Target, a G domain-containing protein from Nanoarchaeota: MEKERKGTGRSIKLIEKSGDILISIIGIENSGKSYFLRKFTNANVEVSEIPFSTQEPAIGTIFYNGVYYQFVEIPSTFKRVYRTILSSSDFYILILDTRKDLKEQIDRVNDFCRGIVEFSLDEGNRNYLIIYNKYDDFKDTKIEELLEKIIENKDLIRVFPWNSNHAVILKKGSKIKDFIEKANKKLMEAFKYAKVTRNQKVLKAGLEFELSDLDIVEIKTKF

Starting nanobody: QVQLQESGGGLVQAGGSLRLSCAASGTSIKYQQMGWYRQAPGKQREWVAGINSAGNSRYADFVKGRFTISRDNAKNTVFLQMNSLKPEDTAVYYCNRPFGPNLQTNDPWGKGTQVTVSS

Computed backbone of the complex, before any changes:
Amino acid sequence: MEKERKGTGRSIKLIEKSGDILISIIGIENSGKSYFLRKFTNANVEVSEIPFSTQEPAIGTIFYNGVYYQFVEIPSTFKRVYRTILSSSDFYILILDTRKDLKEQIDRVNDFCRGIVEFSLDEGNRNYLIIYNKYDDFKDTKIEELLEKIIENKDLIRVFPWNSNHAVILKKGSKIKDFIEKANKKLMEAFKYAKVTRNQKVLKAGLEFELSDLDIVEIKTKF
Amino acid sequence: QVQLQESGGGLVQAGGSLRLSCAASGTSIKYQQMGWYRQAPGKQREWVAGINSAGNSRYADFVKGRFTISRDNAKNTVFLQMNSLKPEDTAVYYCNRPFGPNLQTNDPWGKGTQVTVSS
């Protein structure tokens, strides 16, 4: 007898990466995940007219410094289907409840996250940050600094098209050709040169020119 | 809640200079990108200049080197130095967090500061 995974499958298929960076928020029940999401993002825990039959992940978004950050709260029921969200995430935030045993919380979370991400109190990792809920409304959390740490930890750069507030996210070391491929690869065939604004100077650049974080780029075409 | 206060406008003769200020509260601009915009009577609001958190700036074509956008993160303030002013620069000037031609923003627009350039 096969089992239908309708609610589980529907939740998984409906949670797609819609931003530039997908971040899973993980923690045990009552660790403060939903509060964090509502405080720092535009989270819409919807006043839906139809309640879902099972818990579903909550989603919040921040647009900051050219980047859309999509946060997904992982329900503390730790259903196996939620592991597909973890696998799709670019970064992880673990929220720990400081009123409870920290080691036990980490062990429970790591059991669920096995094979995807492993949290440690003793060593940092480029893929996650740990936030301690001290029941003080996260007063010491500076969301902008957290978002900048994500960019740094993932070795990303934010390169702005001249006509957009939305950055193209590239790996550190990326070149003009990589920018064109991601932003509008049709411009490659018509490429003449690029104007790169960096340190308040405008540079003329070819396809192999290496980009830096927060560069502004204008692609000049043959026509 | 983010609040942006524009100041520094006034009446000036053509060829003159003004320096506009945009004081921010409710957020730190240290990591923010910011822009200046203007709206003349009967016209749509248009982008003037933008600056990102690294200090890289960009300008609308009509600026033609006359204006300079800058930031002072310690004062939580963004500036627009306007030189060689022309009567067509007459407008209410606004700041906001978009830094380019796209006017989409989640922040409310302030009251702006009036710049009037007489011939």
């Amino acid at each position: 007898m096969e089992k239908e995974r309708k609610g589980t499958g529907r939740s998984i298929k409906l949670i797609e990466k819609s931003g530039d960076i997908l971040i899973s928020i993980i923690g045990i029940e009552n660790s403060g995940k939903s509060y964090f999401l509502r405080k720092f993002t535009n989270a819409n825990v919807e006043v839906s007219e139809i309640p879902f039959s099972t818990q579903e992940p909550a989603i919040g978004t921040i647009f900051y410094n050219g980047v859309y950050y999509q946060f997904v709260e992982i329900p503390s029921t730790f259903k196996r289907v939620y592991r597909t969200i973890l696998s799709s995430s670019d970064f992880y935030i673990l929220i720990l409840d400081t009123r409870k045993d920290l080691k036990e919380q980490i062990d429970r979370v790591n059991d669920f996250c096995r094979g995807i991400v492993e949290f440690s109190l003793d060593e940092g990792n480029r893929n996650y940050l740990i936030i301690y809920n001290k029941y003080d409304d996260f007063k010491d959390t500076k969301i902008e600094e957290l978002l900048e740490k994500i960019i740094e930890n993932k070795d990303l750069i934010r390169v702005f098209p001249w006509n957009s507030n939305h950055a193209v996210i590239l790996k550190k070391g990326s070149k003009i050709k990589d920018f064109i491929e991601k932003a509008n690869k049709k411009l490659m065939e018509a490429f003449k040169y690029a104007k790169v604004t960096r340190n308040q100077k405008v540079l003329k650049a070819g396809l192999e020119f290496e980009l830096s974080d927060l560069d502004i780029v204008e692609i000049k075409t043959k026509f | 809640q983010v609040q942006l206060q524009e100041s520094g406008g006034g009446l000036v003769q053509a060829g003159g200079s003004l320096r506009l200020s945009c004081a921010a509260s409710g957020t730190s601009i240290k990591y923010q990108q910011m822009g200046w915009y203007r709206q003349a009577p009967g016209k749509q609001r248009e982008w003037v200049a933008g600056i990102n958190s690294a200090g890289n700036s960009r300008y609308a074509d009509f600026v033609k080197g006359r204006f300079t956008i800058s930031r002072d993160n310690a004062k939580n303030t963004v500036f627009l130095q306007m030189n060689s002013l022309k009567p067509e620069d007459t407008a209410v000037y606004y700041c906001n967090r978009p830094f380019g031609p796209n006017l989409q923003t989640n922040d409310p627009w302030g009251k702006g500061t009036q710049v009037t350039v007489s011939s």

The site spanned target residues F63 to Y68, F160 to H166, T197 to Q200 and L214 to I216. The binder's CDR1 lay near target Y64 and N65, CDR2 reached L214 and I216, and CDR3 met N165. Numbering is sequential along each chain, not by an antibody scheme.

None of these binders was made or tested; all structures and binding effects were predicted. Each step modified the best design so far, called the reference.

## Step 1: R58T and F99L

Consider R58T in CDR2 and F99L in CDR3. R58 had hydrogen-bonded along the target's P161 to N165 stretch, and F99 had rested against target F160, N165 and I216. Together the substitutions greatly improved predicted binding, giving a new reference.

T58 lay against target W162 and I216 and bonded to the S164 backbone, while L99 only grazed target F63 and Y68. Binder W47 gained contact with target N163. Smaller side chains may have let this loop settle closer.

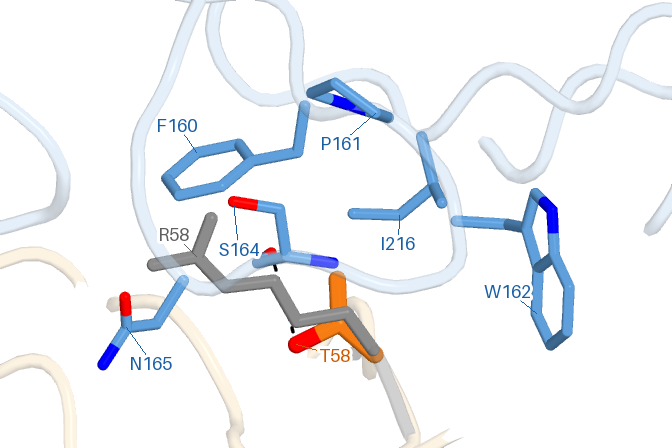
R58T near target W162, S164 and I216, with the old binder laid onto the new pose (old side chain gray, new orange, target blue). Throughout, dashed lines are the polar contacts of just the one model drawn; a bond that most other predictions lack is treated as absent in the text.

## Step 2: N52M and G100F

N52M replaced a CDR2 residue that touched target F160 and bonded to the L214 backbone; G100F replaced a CDR3 glycine near target F63 and N165. The predicted effect on binding was strongly negative.

The variant could not be placed reliably. A lost hydrogen bond or added bulk could have been responsible.

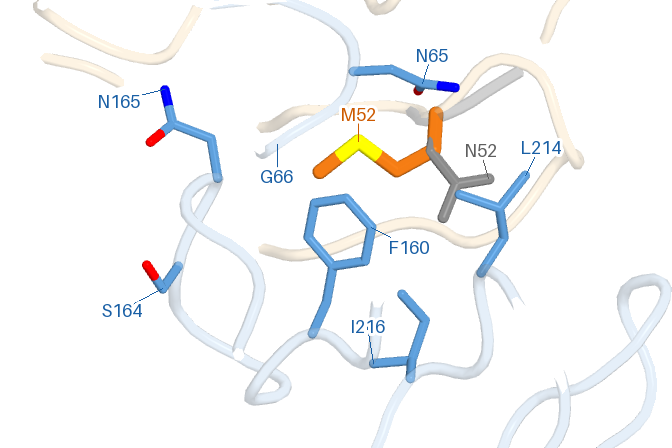
N52M laid onto the earlier pose, near target F160 and L214.

## Step 3: S57D

S57D altered a CDR2 serine that brushed target I216. The variant was predicted to bind less strongly than the reference.

D57 skimmed target T197 and I216, perhaps placing a charge where nothing could pair with it.

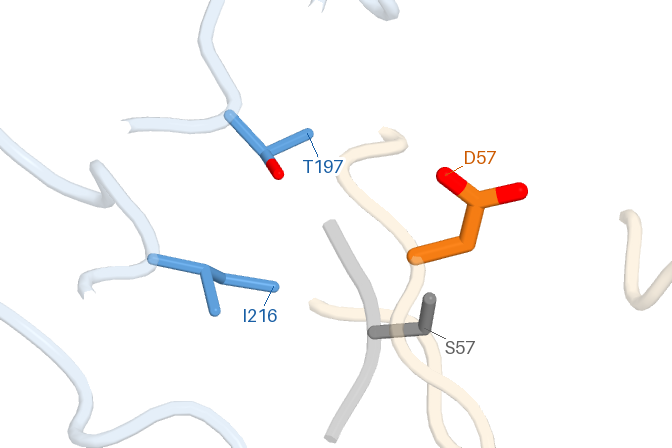
S57D beside target T197 and I216.

## Step 4: P98D and L99K

In CDR3, P98 had leaned on target F63, and L99 had grazed F63 and Y68. After P98D and L99K, modelled binding improved, and both were carried forward.

D98 kept the F63 contact and hydrogen-bonded to the target N65 backbone, while the backbone of K99 bonded to target N165. Removing proline's constraint may have freed the loop to make these bonds, though neither substitution was tried alone.

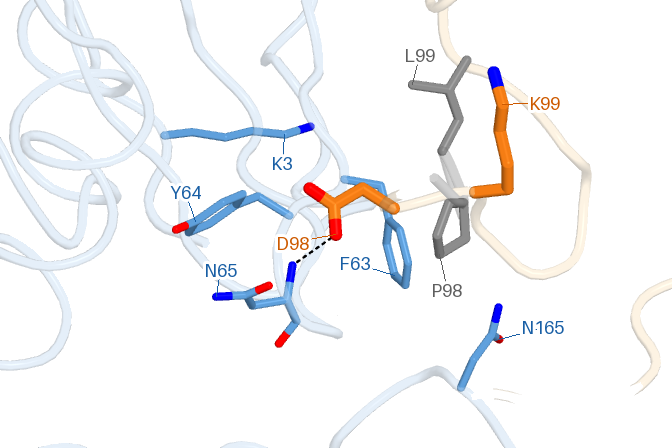
P98D and L99K with target F63, N65 and N165.

## Step 5: N56H and T105E

Binder N56 had nestled against target T197, R198 and I216, bonding to the backbones of N199, Q200 and L214; T105 in CDR3 had no steady contact. As a result of N56H and T105E, much predicted affinity was lost.

H56 lacked the Q200 bond, and E105 found no partner. The ring may have fitted poorly, although the added charge could also have contributed.

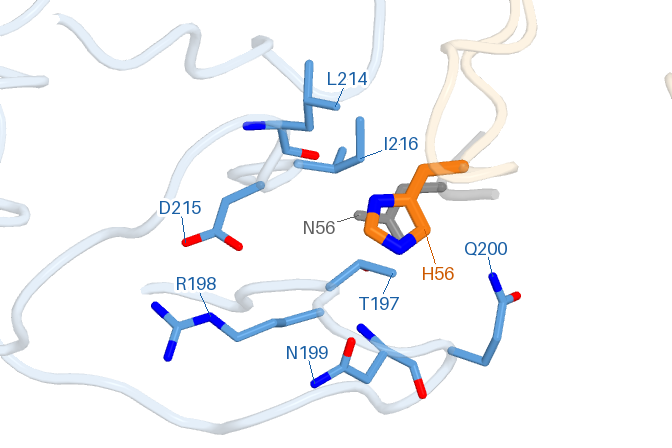
N56H among target N199, Q200 and L214.

## Step 6: S53T and K99Y

Consider S53T, at a CDR2 serine just reaching target L214, and K99Y, where the binder's backbone had bonded to target N165. The pair left predicted binding about the same and was not kept.

T53 hydrogen-bonded to target N65, while Y99 lost the N165 bond and brushed target F63 and Y68. Gain and loss may have cancelled.

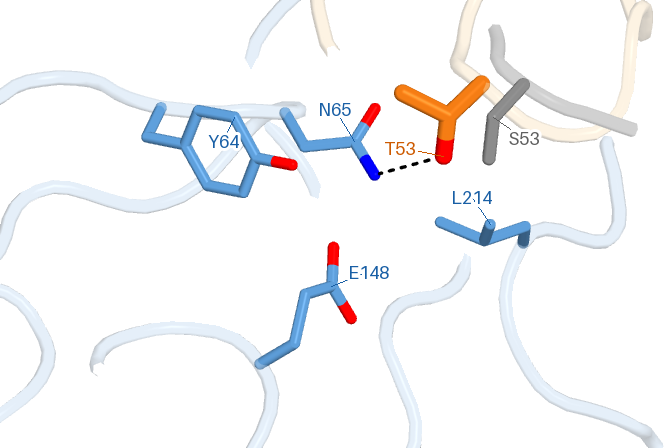
S53T near target N65 and L214.

## Step 7: N56L

N56L removed the CDR2 amide that had bonded to the target backbone at N199, Q200 and L214. Its effect on computed binding was sharply negative.

L56 touched target L214 and I216 without those bonds, and the binder shifted. Leucine is about as large as asparagine but nonpolar, which suggested that hydrogen bonding mattered here.

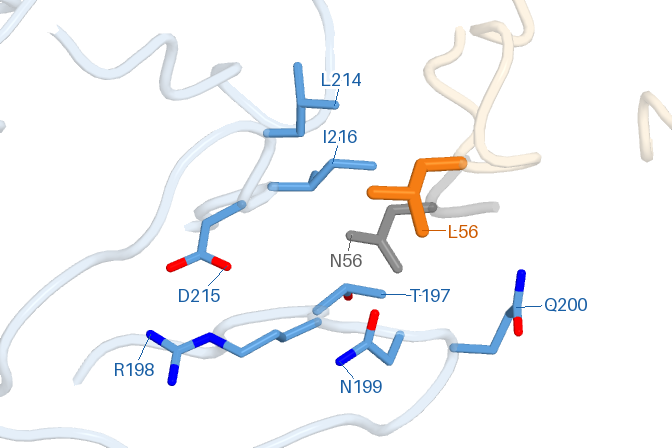
N56L with target N199, Q200, L214 and I216.

## Step 8: G100E

G100E added a side chain where CDR3 had only skirted target F63 and Y68. The variant was expected to bind about as strongly as the reference, which stayed.

E100 hydrogen-bonded to target Y68, but binder P101 lost its contact with that ring, possibly an even trade.

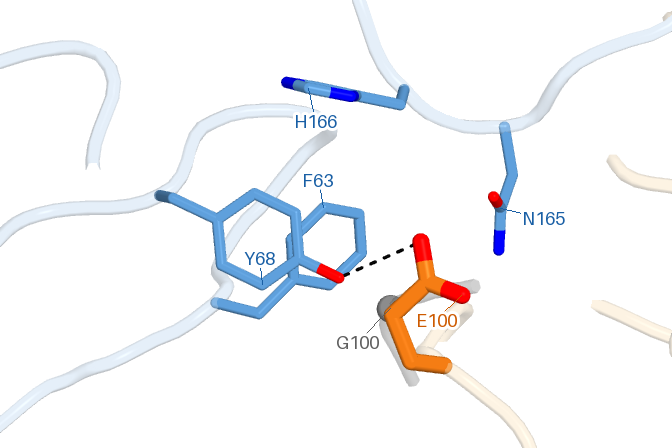
G100E beside target F63 and Y68.

## Step 9: N52Y and D98Y

Binder N52 and D98 had bonded to the target backbone at L214 and N65, respectively. After N52Y and D98Y, predicted binding deteriorated severely.

No dependable arrangement of the complex emerged. As in step 2, position 52 had been enlarged, hinting at limited room, but each time another substitution clouded the inference.

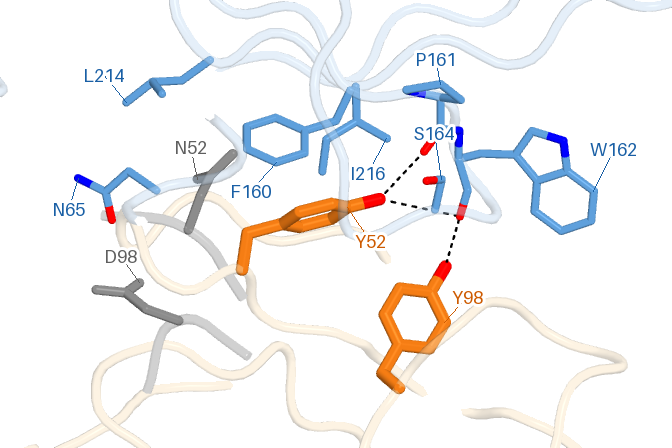
N52Y and D98Y with target N65, F160 and L214.

## Step 10: T105S

T105S trimmed a methyl group from a CDR3 residue with no lasting target contact. Predicted affinity was neither appreciably gained nor lost, and the reference stood.

S105 likewise made no steady contact, which probably explained the indifference.

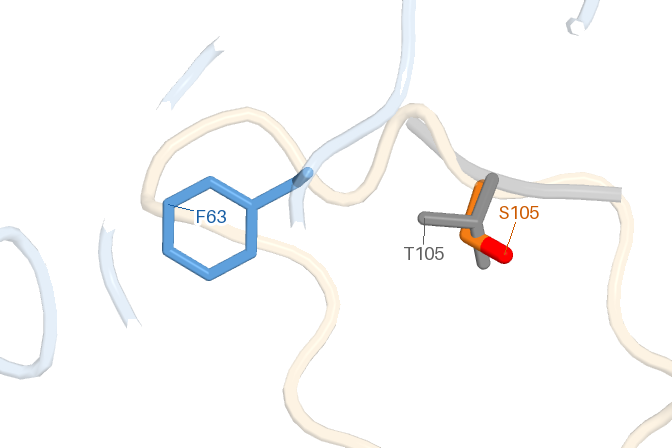
T105S with target F63.

## Step 11: S57A

Consider S57A, which removed a hydroxyl at the fringe of target I216. It left modelled binding essentially alone and was not adopted.

A57 kept the glancing contact. The hydroxyl seemed dispensable, so the penalty in step 3 probably came from what aspartate added.

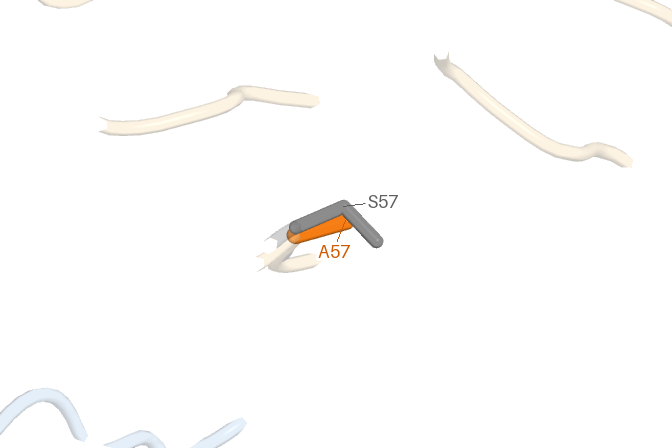
S57A, with no target residue close enough to draw.

## Step 12: K99F

K99F restored the starting residue where the CDR3 backbone had bonded to target N165. The predicted effect on binding was heavily negative.

F99 again pressed against target F160, N165 and I216, the binder shifted, and its W47 left target N163 and S164. Seating the ring there may have cost better contacts elsewhere. Tyrosine, tolerated in step 6, had stayed off this patch, so placement seemed more important than aromatic character.

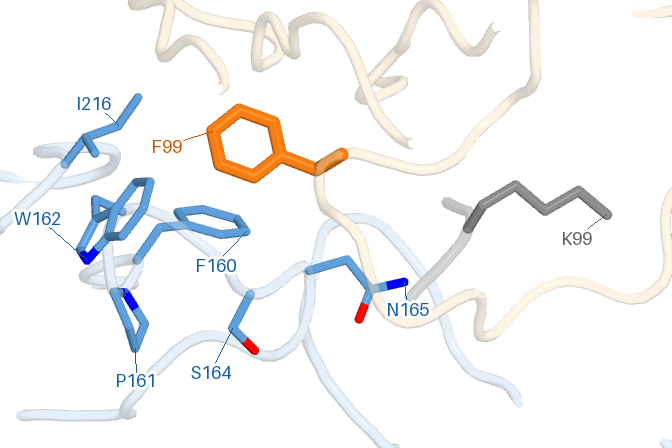
K99F near target F160, N165 and I216, with the old binder laid onto the new pose.

## Step 13: N56G and Y59P

N56G removed the side chain bonded to target N199, Q200 and L214, while Y59P altered a CDR2 residue paired backbone to backbone with target W162. The variant was predicted to bind less strongly than the reference.

G56 scarcely reached target I216, and P59 touched W162 without the bond. Proline restricts the backbone and lacks an amide hydrogen, so either substitution could have hurt.

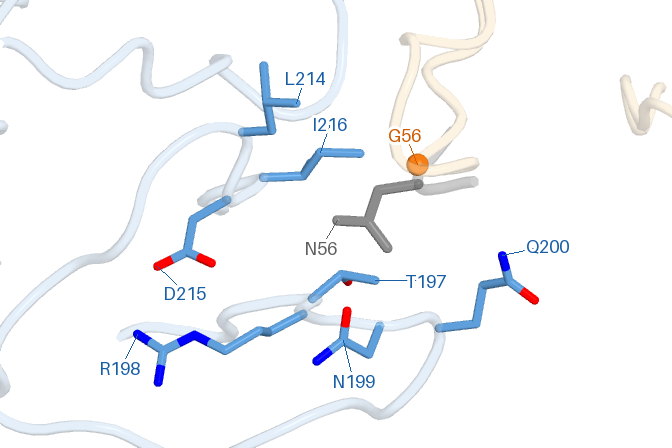
N56G near target N199, Q200 and I216.

## Step 14: Q104T and N106Y

In CDR3, Q104 had lightly touched target N42, and N106 both T41 and N42. Q104T and N106Y brought no clear gain or loss of predicted affinity and were set aside.

T104 had no stable contact, and Y106 grazed target I62 and F63. Both were probably too peripheral to matter much.

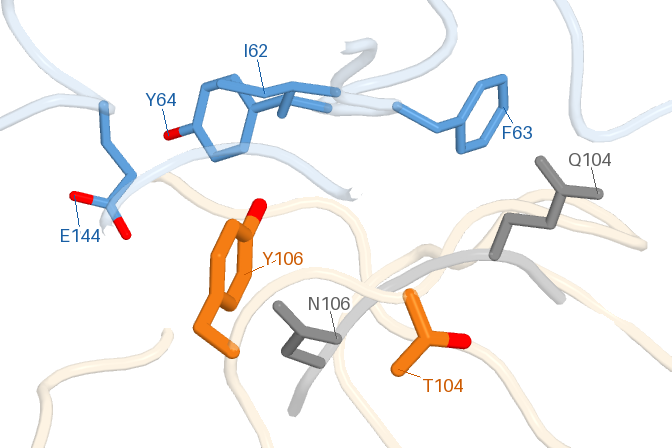
N106Y and Q104T with target I62 and F63, the old binder laid onto the new pose.

## Step 15: Q32N

Consider Q32N, which shortened a CDR1 side chain in faint contact with target Y64, N65 and E144. It improved predicted binding, and the variant became the reference.

N32's own contacts were unchanged and did not explain the gain. The benefit may have been indirect: binder S53 now bonded to target N65 in place of the binder's Y31 and Q33 backbones, and Q33 settled against target N165.

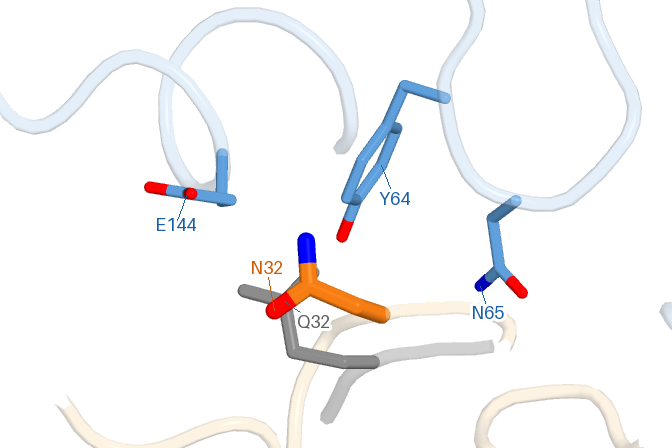
Q32N near target Y64, N65 and E144.

## Step 16: S53H and G55N

S53H and G55N enlarged CDR2 residues that had, respectively, bonded to target N65 and brushed target Q200. Their effect on predicted binding was negative.

H53 kept a side-chain bond to N65 but lost its backbone bond, and N55 rested on Q200. Added bulk or the loss of glycine's flexibility may have strained the loop.

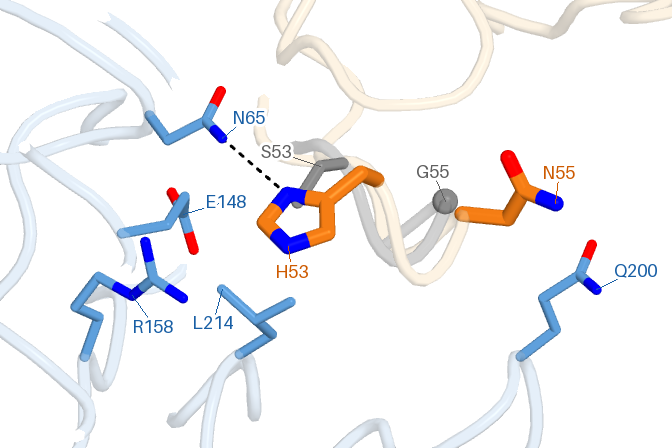
S53H and G55N with target N65, Q200 and L214.

## Step 17: R97Y and P101T

R97Y and P101T altered CDR3, where R97 had just reached target E144 and P101 had sat against target F63, Y68 and H166. The variant was predicted to bind far less strongly than the reference.

Y97 made no consistent contact and T101 only marginal ones. Losing proline's fit among those rings was a plausible cause, as was losing arginine's charge near E144.

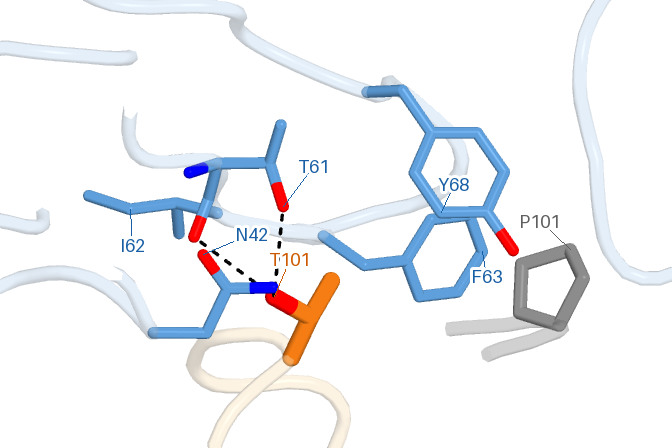
P101T near target N42, F63 and Y68, with the old binder laid onto the new pose.

## The best design and its interface

The best design came from step 15 and carried Q32N, R58T, P98D and F99K relative to the start: QVQLQESGGGLVQAGGSLRLSCAASGTSIKYNQMGWYRQAPGKQREWVAGINSAGNSTYADFVKGRFTISRDNAKNTVFLQMNSLKPEDTAVYYCNRDKGPNLQTNDPWGKGTQVTVSS

It was predicted to bind far better than the starting nanobody, through a confidently modelled interface.

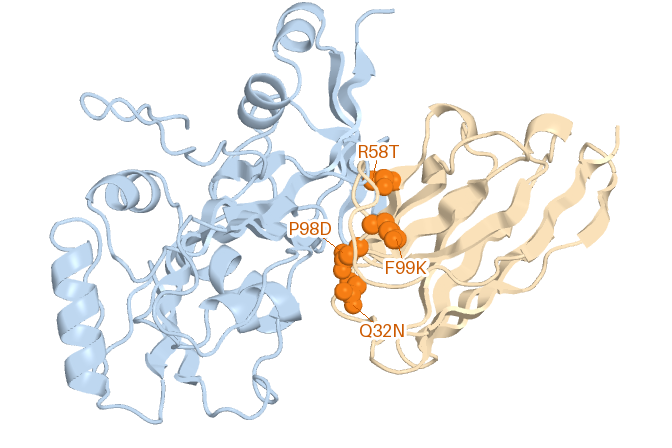
The final complex, with the target pale blue, the binder pale orange and the substituted side chains as orange spheres.

The predictions favored compact polar side chains in CDR2 that could hydrogen-bond to exposed target backbone. The clearest case was binder N56, at target N199, Q200 and L214. Support for binder N52 at target L214 and T58 at target S164 came only from paired substitutions, as did support for a small hydroxyl residue at 53 facing target N65.

Elsewhere in the binder, they favored the shorter amide N32, the D98 and K99 pair, and P101 against target F63, Y68 and H166, with framework W47 on the target's N163 loop. They argued against leucine at 56, aspartate at 57, phenylalanine at 99 and, less certainly, bulk at 52 or proline at 59.